# A nanobody interface with an integrase DNA-binding domain

The target is an integrase DNA-binding domain-containing protein from Orbaceae, and the sequence used here may represent a single domain of it.

Target sequence: MAIKTTPLTDTQIKSLKATNKDKKYFDGGGLFLLVKSTGVKLWRFKYKKTISNKEILLSFGKYPEISLKQIRTLRDEV

The binder is a nanobody (VHH) with this starting sequence: QVQLVESGGGLVQAGGSLRLSCAASGFTDDDYIMHWYRQAPGKEREWVAAIIMIINSIHYADSVKGRFTISRDNAKNTVYLQMNSLKPEDTAVYYCNVTRADIDEDEGFYWGQGTQVTVSA

Structure prediction before any mutation:
Amino acid sequence: MAIKTTPLTDTQIKSLKATNKDKKYFDGGGLFLLVKSTGVKLWRFKYKKTISNKEILLSFGKYPEISLKQIRTLRDEV
Amino acid sequence: QVQLVESGGGLVQAGGSLRLSCAASGFTDDDYIMHWYRQAPGKEREWVAAIIMIINSIHYADSVKGRFTISRDNAKNTVYLQMNSLKPEDTAVYYCNVTRADIDEDEGFYWGQGTQVTVSA
Repeated sequence: MAIKTTPLTDTQIKSLKATNKDKKYFDGGGLFLLVKSTGVKLWRFKYKKTISNKEILLSFGKYPEISLKQIRTLRDEV
Repeated sequence: QVQLVESGGGLVQAGGSLRLSCAASGFTDDDYIMHWYRQAPGKEREWVAAIIMIINSIHYADSVKGRFTISRDNAKNTVYLQMNSLKPEDTAVYYCNVTRADIDEDEGFYWGQGTQVTVSA
């Protein structure tokens, strides 16, 4: 998936509401927020293993327990 | 079945140290993230630290960086949280938590029962 150039803001995330299906909102660099139809907001990160080039989907936890600032630091440290 | 058992909590004076353990069972691979969270009375649960098991990548919240250290013993399937230079504000119930994306997208979190850490002035 191509890197998104329009990163999220806390204001945008707080305003996101559940729909009838799960939706992904990308922050760039393989990081996205998954907004479940239940309203739960989950941090997900696509990571490519260096040796195999396989993509792994990592689940980091829920917004806002893990803040936008915290998840971006995690993304950059990976 | 996945089970997480925390231990190592207790009462310690400010400036002291404790080592928490999270023994995990029921995993057959390293495709998960192990977190430490804490919750003080009357406050929201706070993320503390994490290790991405498959790549051994370790991360800390700013409030504990430099004082807390994650380590692991793969032979025992155990993750440790070494807590140094403890402060009264570190008083909380500490929880280990495991997340996996490929199994439980809606609820995919495994939690231990928690261990009390009390830091007296």

Residues are numbered sequentially along each chain, not by an antibody convention. The site on the target includes a strand surface formed by I56 through G61, together with K36, L42, R44 and Y47. It extends through loop residues K62, E65 and I66 to a helix bearing Q70, L74 and E77, with V78 just beyond.

All structures and binding effects described here, however plausible, come from computation and have not been measured. Each trial mutates the best design so far, called the parent, and is compared with it.

## The CDR3 and CDR1 flanks

Trial 1 introduces F109E in CDR3, and the variant is predicted to bind worse than the starting design. The binder's F109 lies against target L42, G61 and K62. Glutamate exchanges this packing for a salt bridge with K62, while the bridge from binder D106 to target K36 disappears. An ion pair is probably poor compensation for the surface that the aromatic ring covers, and F109 is retained.

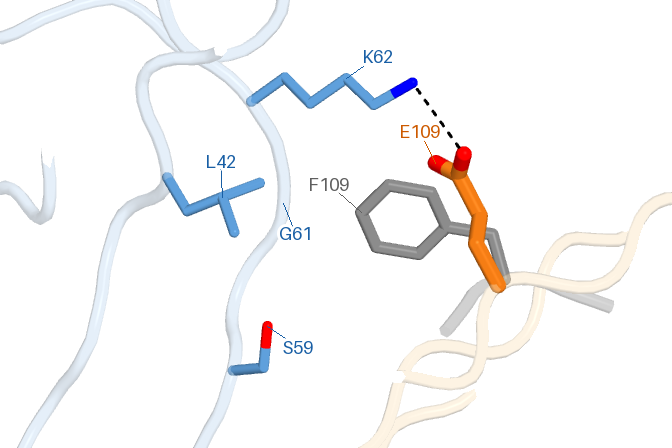
F109E beside target L42, S59, G61 and K62, with the old side chain in gray, the new one in orange and target residues in blue. In every panel, a dashed line is a polar contact in that particular model; the text counts only contacts that most of the models share.

Trial 2 makes the CDR1 mutation D31E, which scores above the parent. Neither acid has a persistent contact with the target at this stage, and binder D106 again loses its salt bridge with target K36. The contacts therefore do not explain the gain. D31E is carried forward.

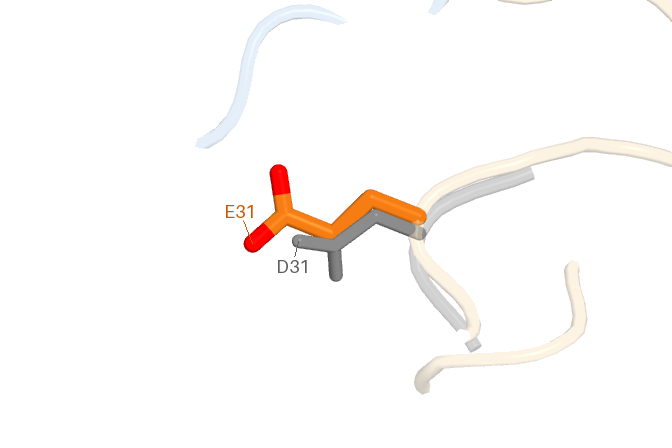
D31E in CDR1, with no target residue near enough to be drawn.

## CDR2 and CDR1 around the target's F60

In trial 3, the CDR2 mutation I55L is predicted to be tolerated, with essentially no change. Both isomers rest against target Y47, which suggests that this contact depends little on where the aliphatic side chain branches. The parent keeps I55.

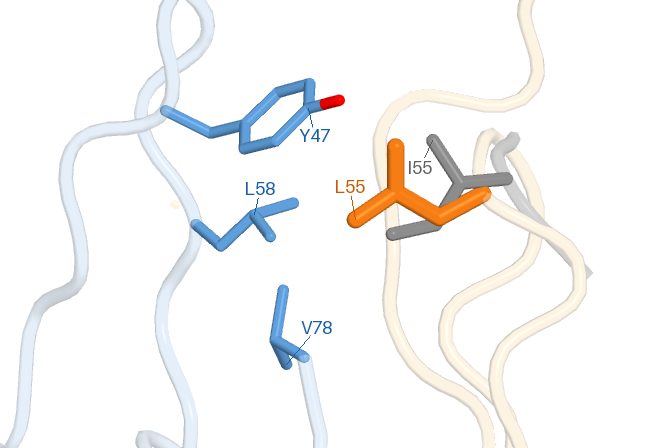
I55L with target Y47, L58 and V78.

Trial 4 combines I58L and H59D in CDR2 and scores far below the parent. Binder I58 only grazes target E77, whereas H59 lies against L74 and E77 and forms a hydrogen bond with the latter. The variant cannot be placed reliably on the target, so its contacts are unknown. Repulsion between the new aspartate and E77 is a plausible cause, but neither mutation is tested alone. Both are discarded.

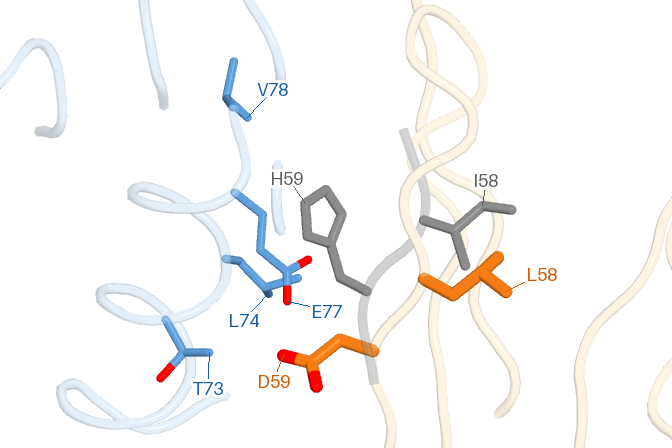
I58L and H59D with target T73, L74, E77 and V78.

Trial 5 pairs H35R in CDR1 with I55L, a combination predicted to be severely damaging. In the parent, binder H35 contacts target F60 and hydrogen-bonds to its backbone, while the variant has no dependable bound arrangement. Because I55L alone is neutral in the same parent, H35R is the likely cause. A long, charged arginine presumably fits poorly where the compact histidine ring meets F60, and the parent stands.

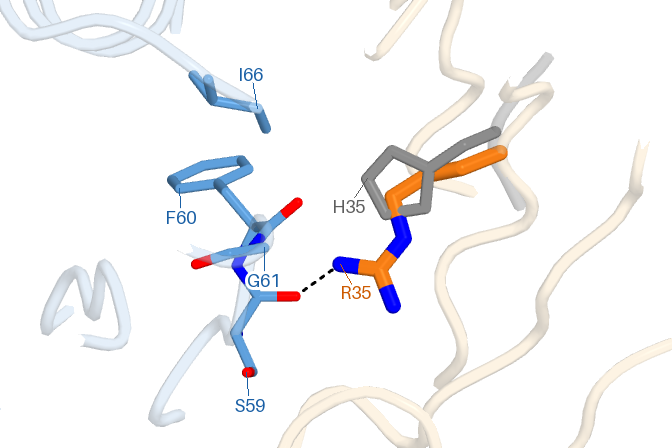
H35R with target S59, F60, G61 and I66.

Trial 6 tests I33L in CDR1, and the modelled interface deteriorates sharply. The binder's isoleucine contacts target F60, and leucine reaches both F60 and L58, so lost contact cannot account for the result. One possibility is that branching at the β-carbon, which leucine lacks, suits the local backbone or the space beside F60. The mutation is rejected, and it shows that even an exchange of isomers can be costly.

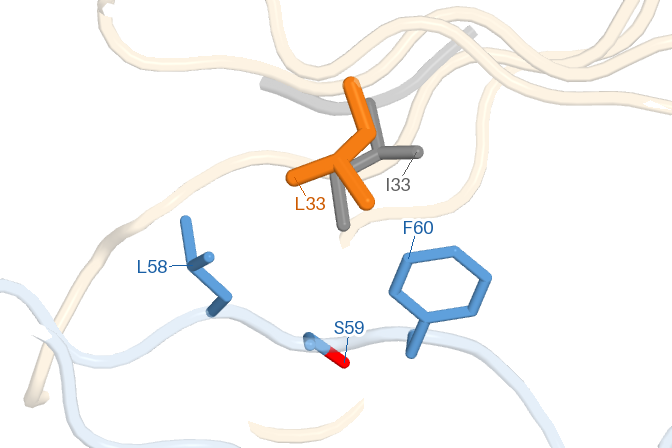
I33L with target L58, S59 and F60.

Trial 7 applies the same exchange in CDR2, I54L, and scores below the parent. Either side chain contacts target I56, so the contacts offer no clear reason, although a difference in shape or loop conformation may contribute. I54 stays.

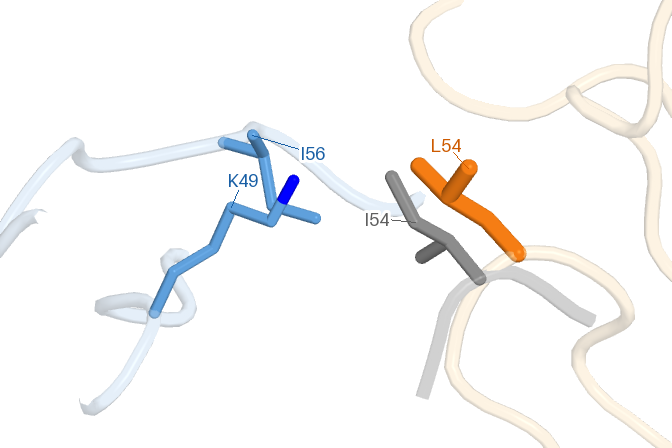
I54L with target K49 and I56.

## The loops over the strand surface

Trial 8 combines I33V in CDR1 with A101I in CDR3 and is predicted to stabilize the complex. Binder V33 preserves both β-branching and the contact with target F60. Where A101 reaches only target L57, I101 also lies against R44 and S59. Polar contacts appear farther along CDR3: binder E105 makes a backbone hydrogen bond to target R44, E107 forms a salt bridge with the same arginine, and D106 recovers its bridge to target K36.

These gains come with the loss of packing between binder W47 and target L74, and between binder F109 and target G61. The larger residue at 101 may seat CDR3 better on the strands, but its contribution cannot be separated from that of V33. Both mutations enter the parent.

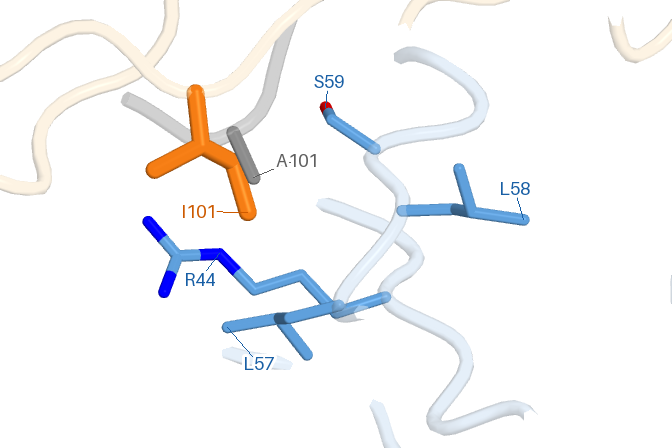
A101I with target R44, L57, L58 and S59.

With I101K, trial 9 is predicted to bind worse than this new parent. Lysine only brushes target L57 and S59 and gives up the packing against R44. The polar contacts just gained by binder E105, D106 and E107 also vanish. A flexible, positive side chain is probably ill suited to a position beside the target's arginine, and the wider losses support the idea that I101 helps organize the loop. Isoleucine is kept.

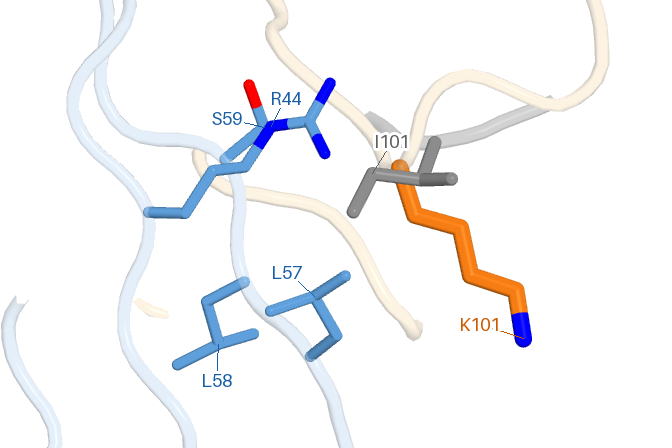
I101K with target R44, L57, L58 and S59.

Trial 10 repeats I55L in the current background and scores about level with the parent. The contact with target Y47 persists. Elsewhere, binder W47 regains target L74, while binder I54 loses a contact with target K49. The two isomers again appear interchangeable at position 55, and the parent is unchanged.

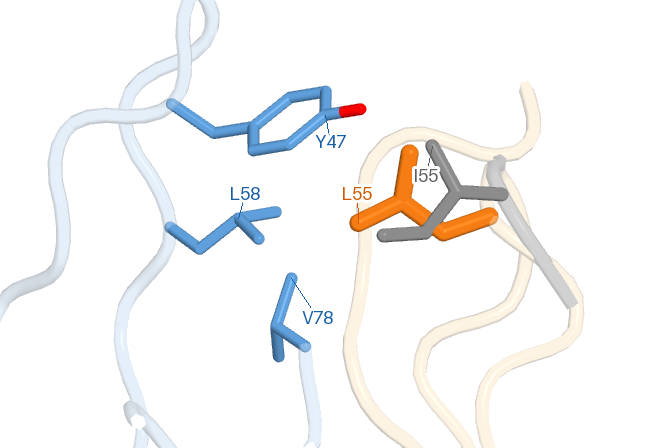
I55L with the nearby target residues Y47, L58 and V78.

Trial 11 introduces V33G and H35S together in CDR1 and is predicted to destabilize the complex greatly. Both parent side chains lie against target F60, and without them the model finds no convincing placement for the nanobody. Glycine and serine probably leave too little surface to cover the aromatic ring, although the share of each is unknown. Neither is adopted.

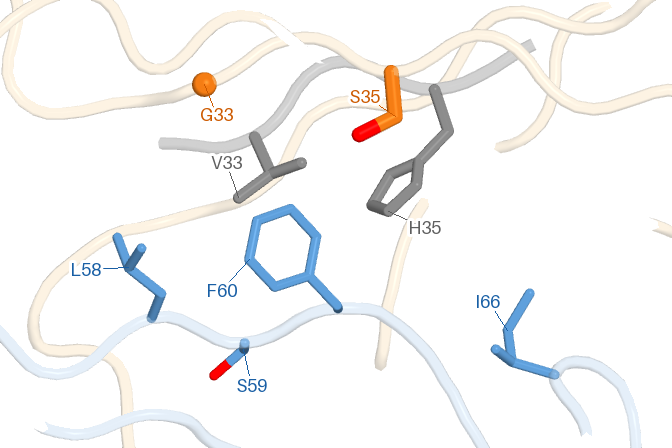
V33G and H35S with target L58, S59, F60 and I66.

In trial 12, CDR3 receives E105G and E107D, and the modelled interface improves. Binder G105 keeps the backbone hydrogen bond to target R44, which needs no glutamate side chain. Like E107 before it, D107 contacts target L42 and S59, forms a salt bridge with R44 and hydrogen-bonds to S59. Binder F109 also recovers its contact with target G61. Glycine's conformational freedom or the shorter acid may let the loop make the same interactions with less strain. The pair is carried forward.

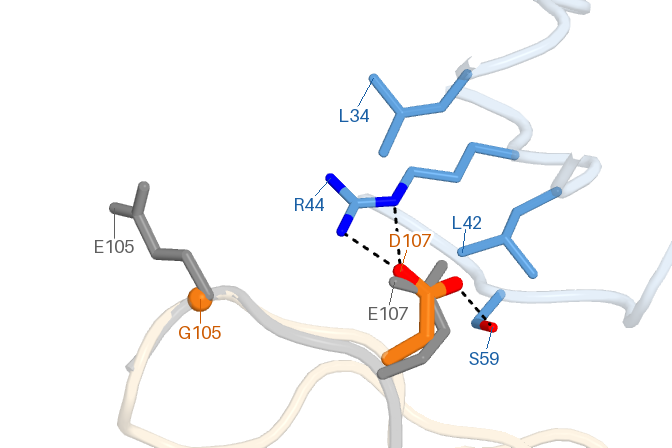
E105G and E107D with target L34, L42, R44 and S59.

Trial 13 couples I52V in CDR2 with D107G in CDR3 and is predicted to bind much worse. Binder I52 spans target L58 and F60, but valine reaches only F60. G107 loses the aspartate's packing, salt bridge and hydrogen bond, leaving a marginal contact with target R44, and binder T99 no longer lies against F60. Nonpolar and polar interactions are thus removed together, and either loss could matter. The parent is retained.

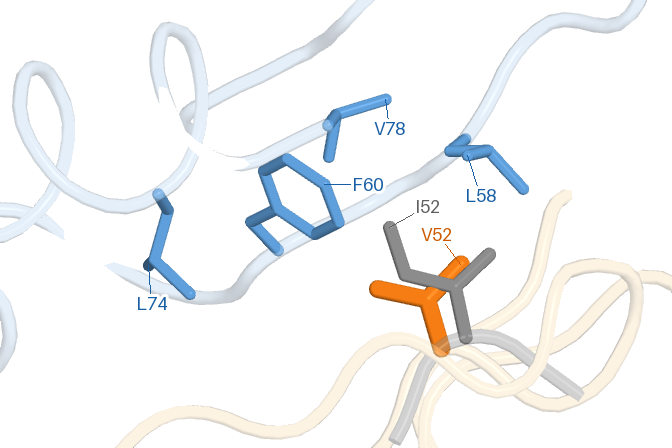
I52V with target L58, F60, L74 and V78.

## Across the helix and the strands

Trial 14, with H59M in CDR2 and I101W in CDR3, scores far below the parent. Binder H59 contacts target L74, E77 and V78, with a hydrogen bond to E77. Methionine instead lies along Q70, T73 and L74, and E77 loses both that hydrogen bond and its salt bridge with binder K65. Despite its size, W101 contacts only target L57, giving up R44 and S59. A new contact between binder I55 and target V78 does not compensate. Lost polar pairing on the helix and excess bulk on the strands are both plausible causes, and neither mutation is kept.

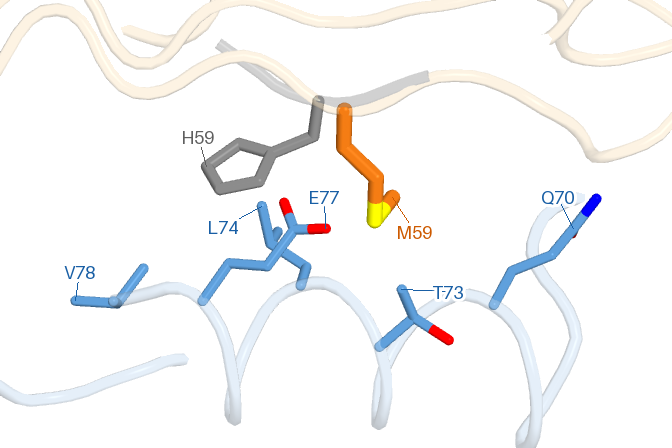
H59M with target Q70, T73, L74, E77 and V78.

The mutations of trial 15, V33F in CDR1 and F109I in CDR3, are together predicted to be highly damaging. In the parent, binder V33 fits against target L58 and F60, and F109 covers target L42, G61 and K62. The variant's position is too uncertain for contacts to be assigned. Phenylalanine may crowd position 33, and isoleucine may fail to replace the flat ring at 109, but the trial does not distinguish these explanations. Both mutations are dropped.

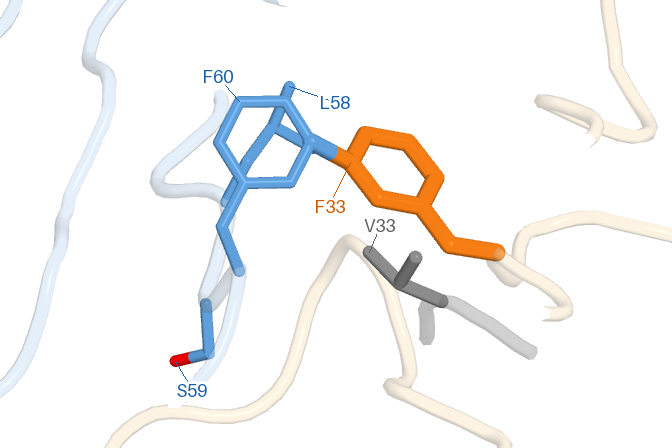
V33F with target L58, S59 and F60.

Trial 16 places G105P and D107E in CDR3, and the modelled interface deteriorates markedly. Proline contacts target L42 but loses the backbone hydrogen bond to R44, and E107 makes no lasting contact with the target. Binder W47 regains target L74, to little avail. Since glutamate at 107 engages R44 and S59 in an earlier parent, suspicion falls on proline, whose ring restricts the backbone and may redirect the loop. G105 and D107 remain.

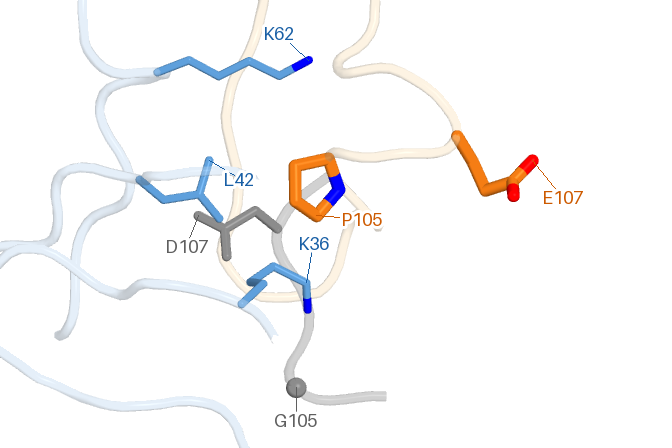
G105P and D107E with target K36, L42 and K62, the old binder superimposed on the new pose.

## The margins near the target's I56 and Y47

Trial 17 combines E31I in CDR1 with G105R in CDR3 and is predicted to be tolerated, without a clear gain or loss. In this parent, binder E31 lies against target I56, whereas I31 only skims L57 and L58. R105 preserves the backbone hydrogen bond to target R44, and binder H59 loses contact with target V78. Glutamate, glycine and arginine all support the bond at 105, which suggests that backbone geometry matters more there than charge. The parent is not replaced.

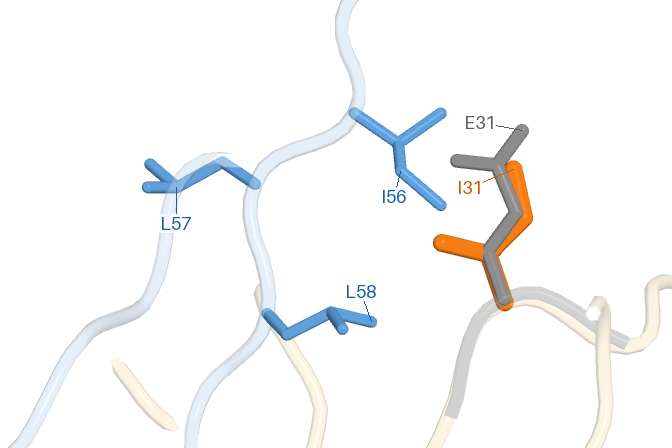
E31I with target I56, L57 and L58.

Trial 18 makes I55F and S57G in CDR2 and is predicted to bind worse. Binder F55 keeps target Y47 and adds V78, while G57 loses the serine's faint contact with V78. Neighbouring binder residues change partners: I52 trades target L58 for L74, H59 trades target V78 for T73, and H35 stops packing against target F60. The larger ring, the more flexible backbone, or both may draw the binder away from the strand surface. Neither mutation is carried forward.

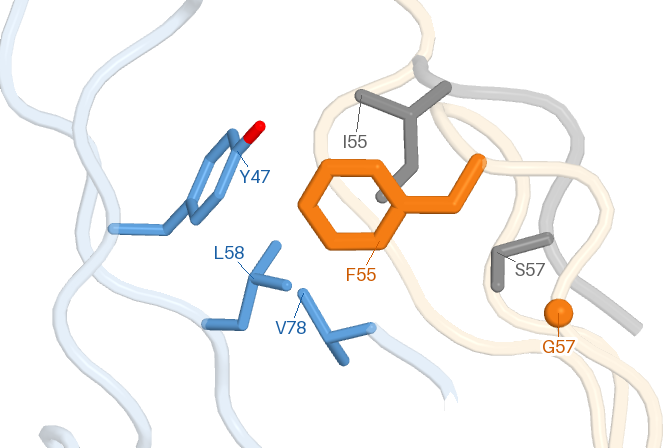
I55F and S57G with target Y47, L58 and V78.

## The interface as a whole

The best design is that of trial 12, which carries D31E, I33V, A101I, E105G and E107D. It scores far above the starting nanobody, and its interface is predicted with confidence.

Final sequence: QVQLVESGGGLVQAGGSLRLSCAASGFTDDEYVMHWYRQAPGKEREWVAAIIMIINSIHYADSVKGRFTISRDNAKNTVYLQMNSLKPEDTAVYYCNVTRIDIDGDDGFYWGQGTQVTVSA

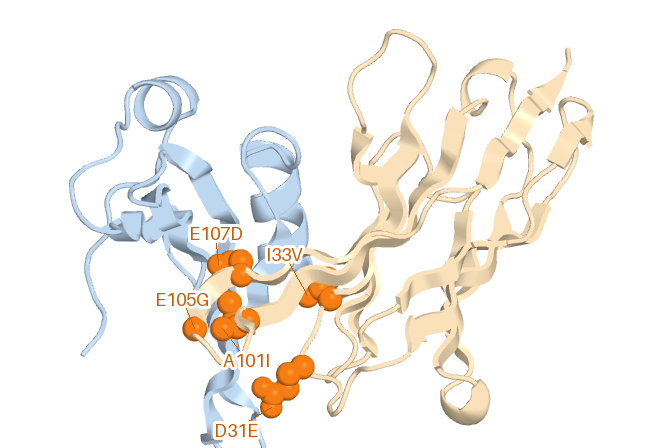
The whole final complex, with the target in pale blue, the binder in pale orange and side chains that differ from the start as orange spheres.

The predictions favor a binder that covers the target's L58 and F60 with closely fitted, moderately sized side chains: a β-branched valine or isoleucine at 33, histidine at 35 and isoleucine at 52. Nearby, binder I54 is preferred to leucine against target I56, while position 55 accepts either isomer against target Y47. Toward the helix, the favored designs pair binder H59 and K65 with target E77. The binder's framework residues Y37, R45 and W47 cover target E65, I66 and Q70, and its T99 hydrogen-bonds to the backbone of target S59, although these binder residues and K65 are never varied.

In CDR3, the predictions favor an aliphatic I101 over target R44, L57 and S59, a backbone at 105 that can bond to R44, an acid at 107 for R44 and S59, and phenylalanine at 109 over L42, G61 and K62. They argue against lysine at 101, glutamate at 109, leucine at 33, arginine at 35 and probably proline at 105. With less certainty, because the mutations come in pairs, they also disfavor stripping side chains from around target F60, replacing binder H59, and placing bulky aromatic residues at binder positions 33, 55 or 101.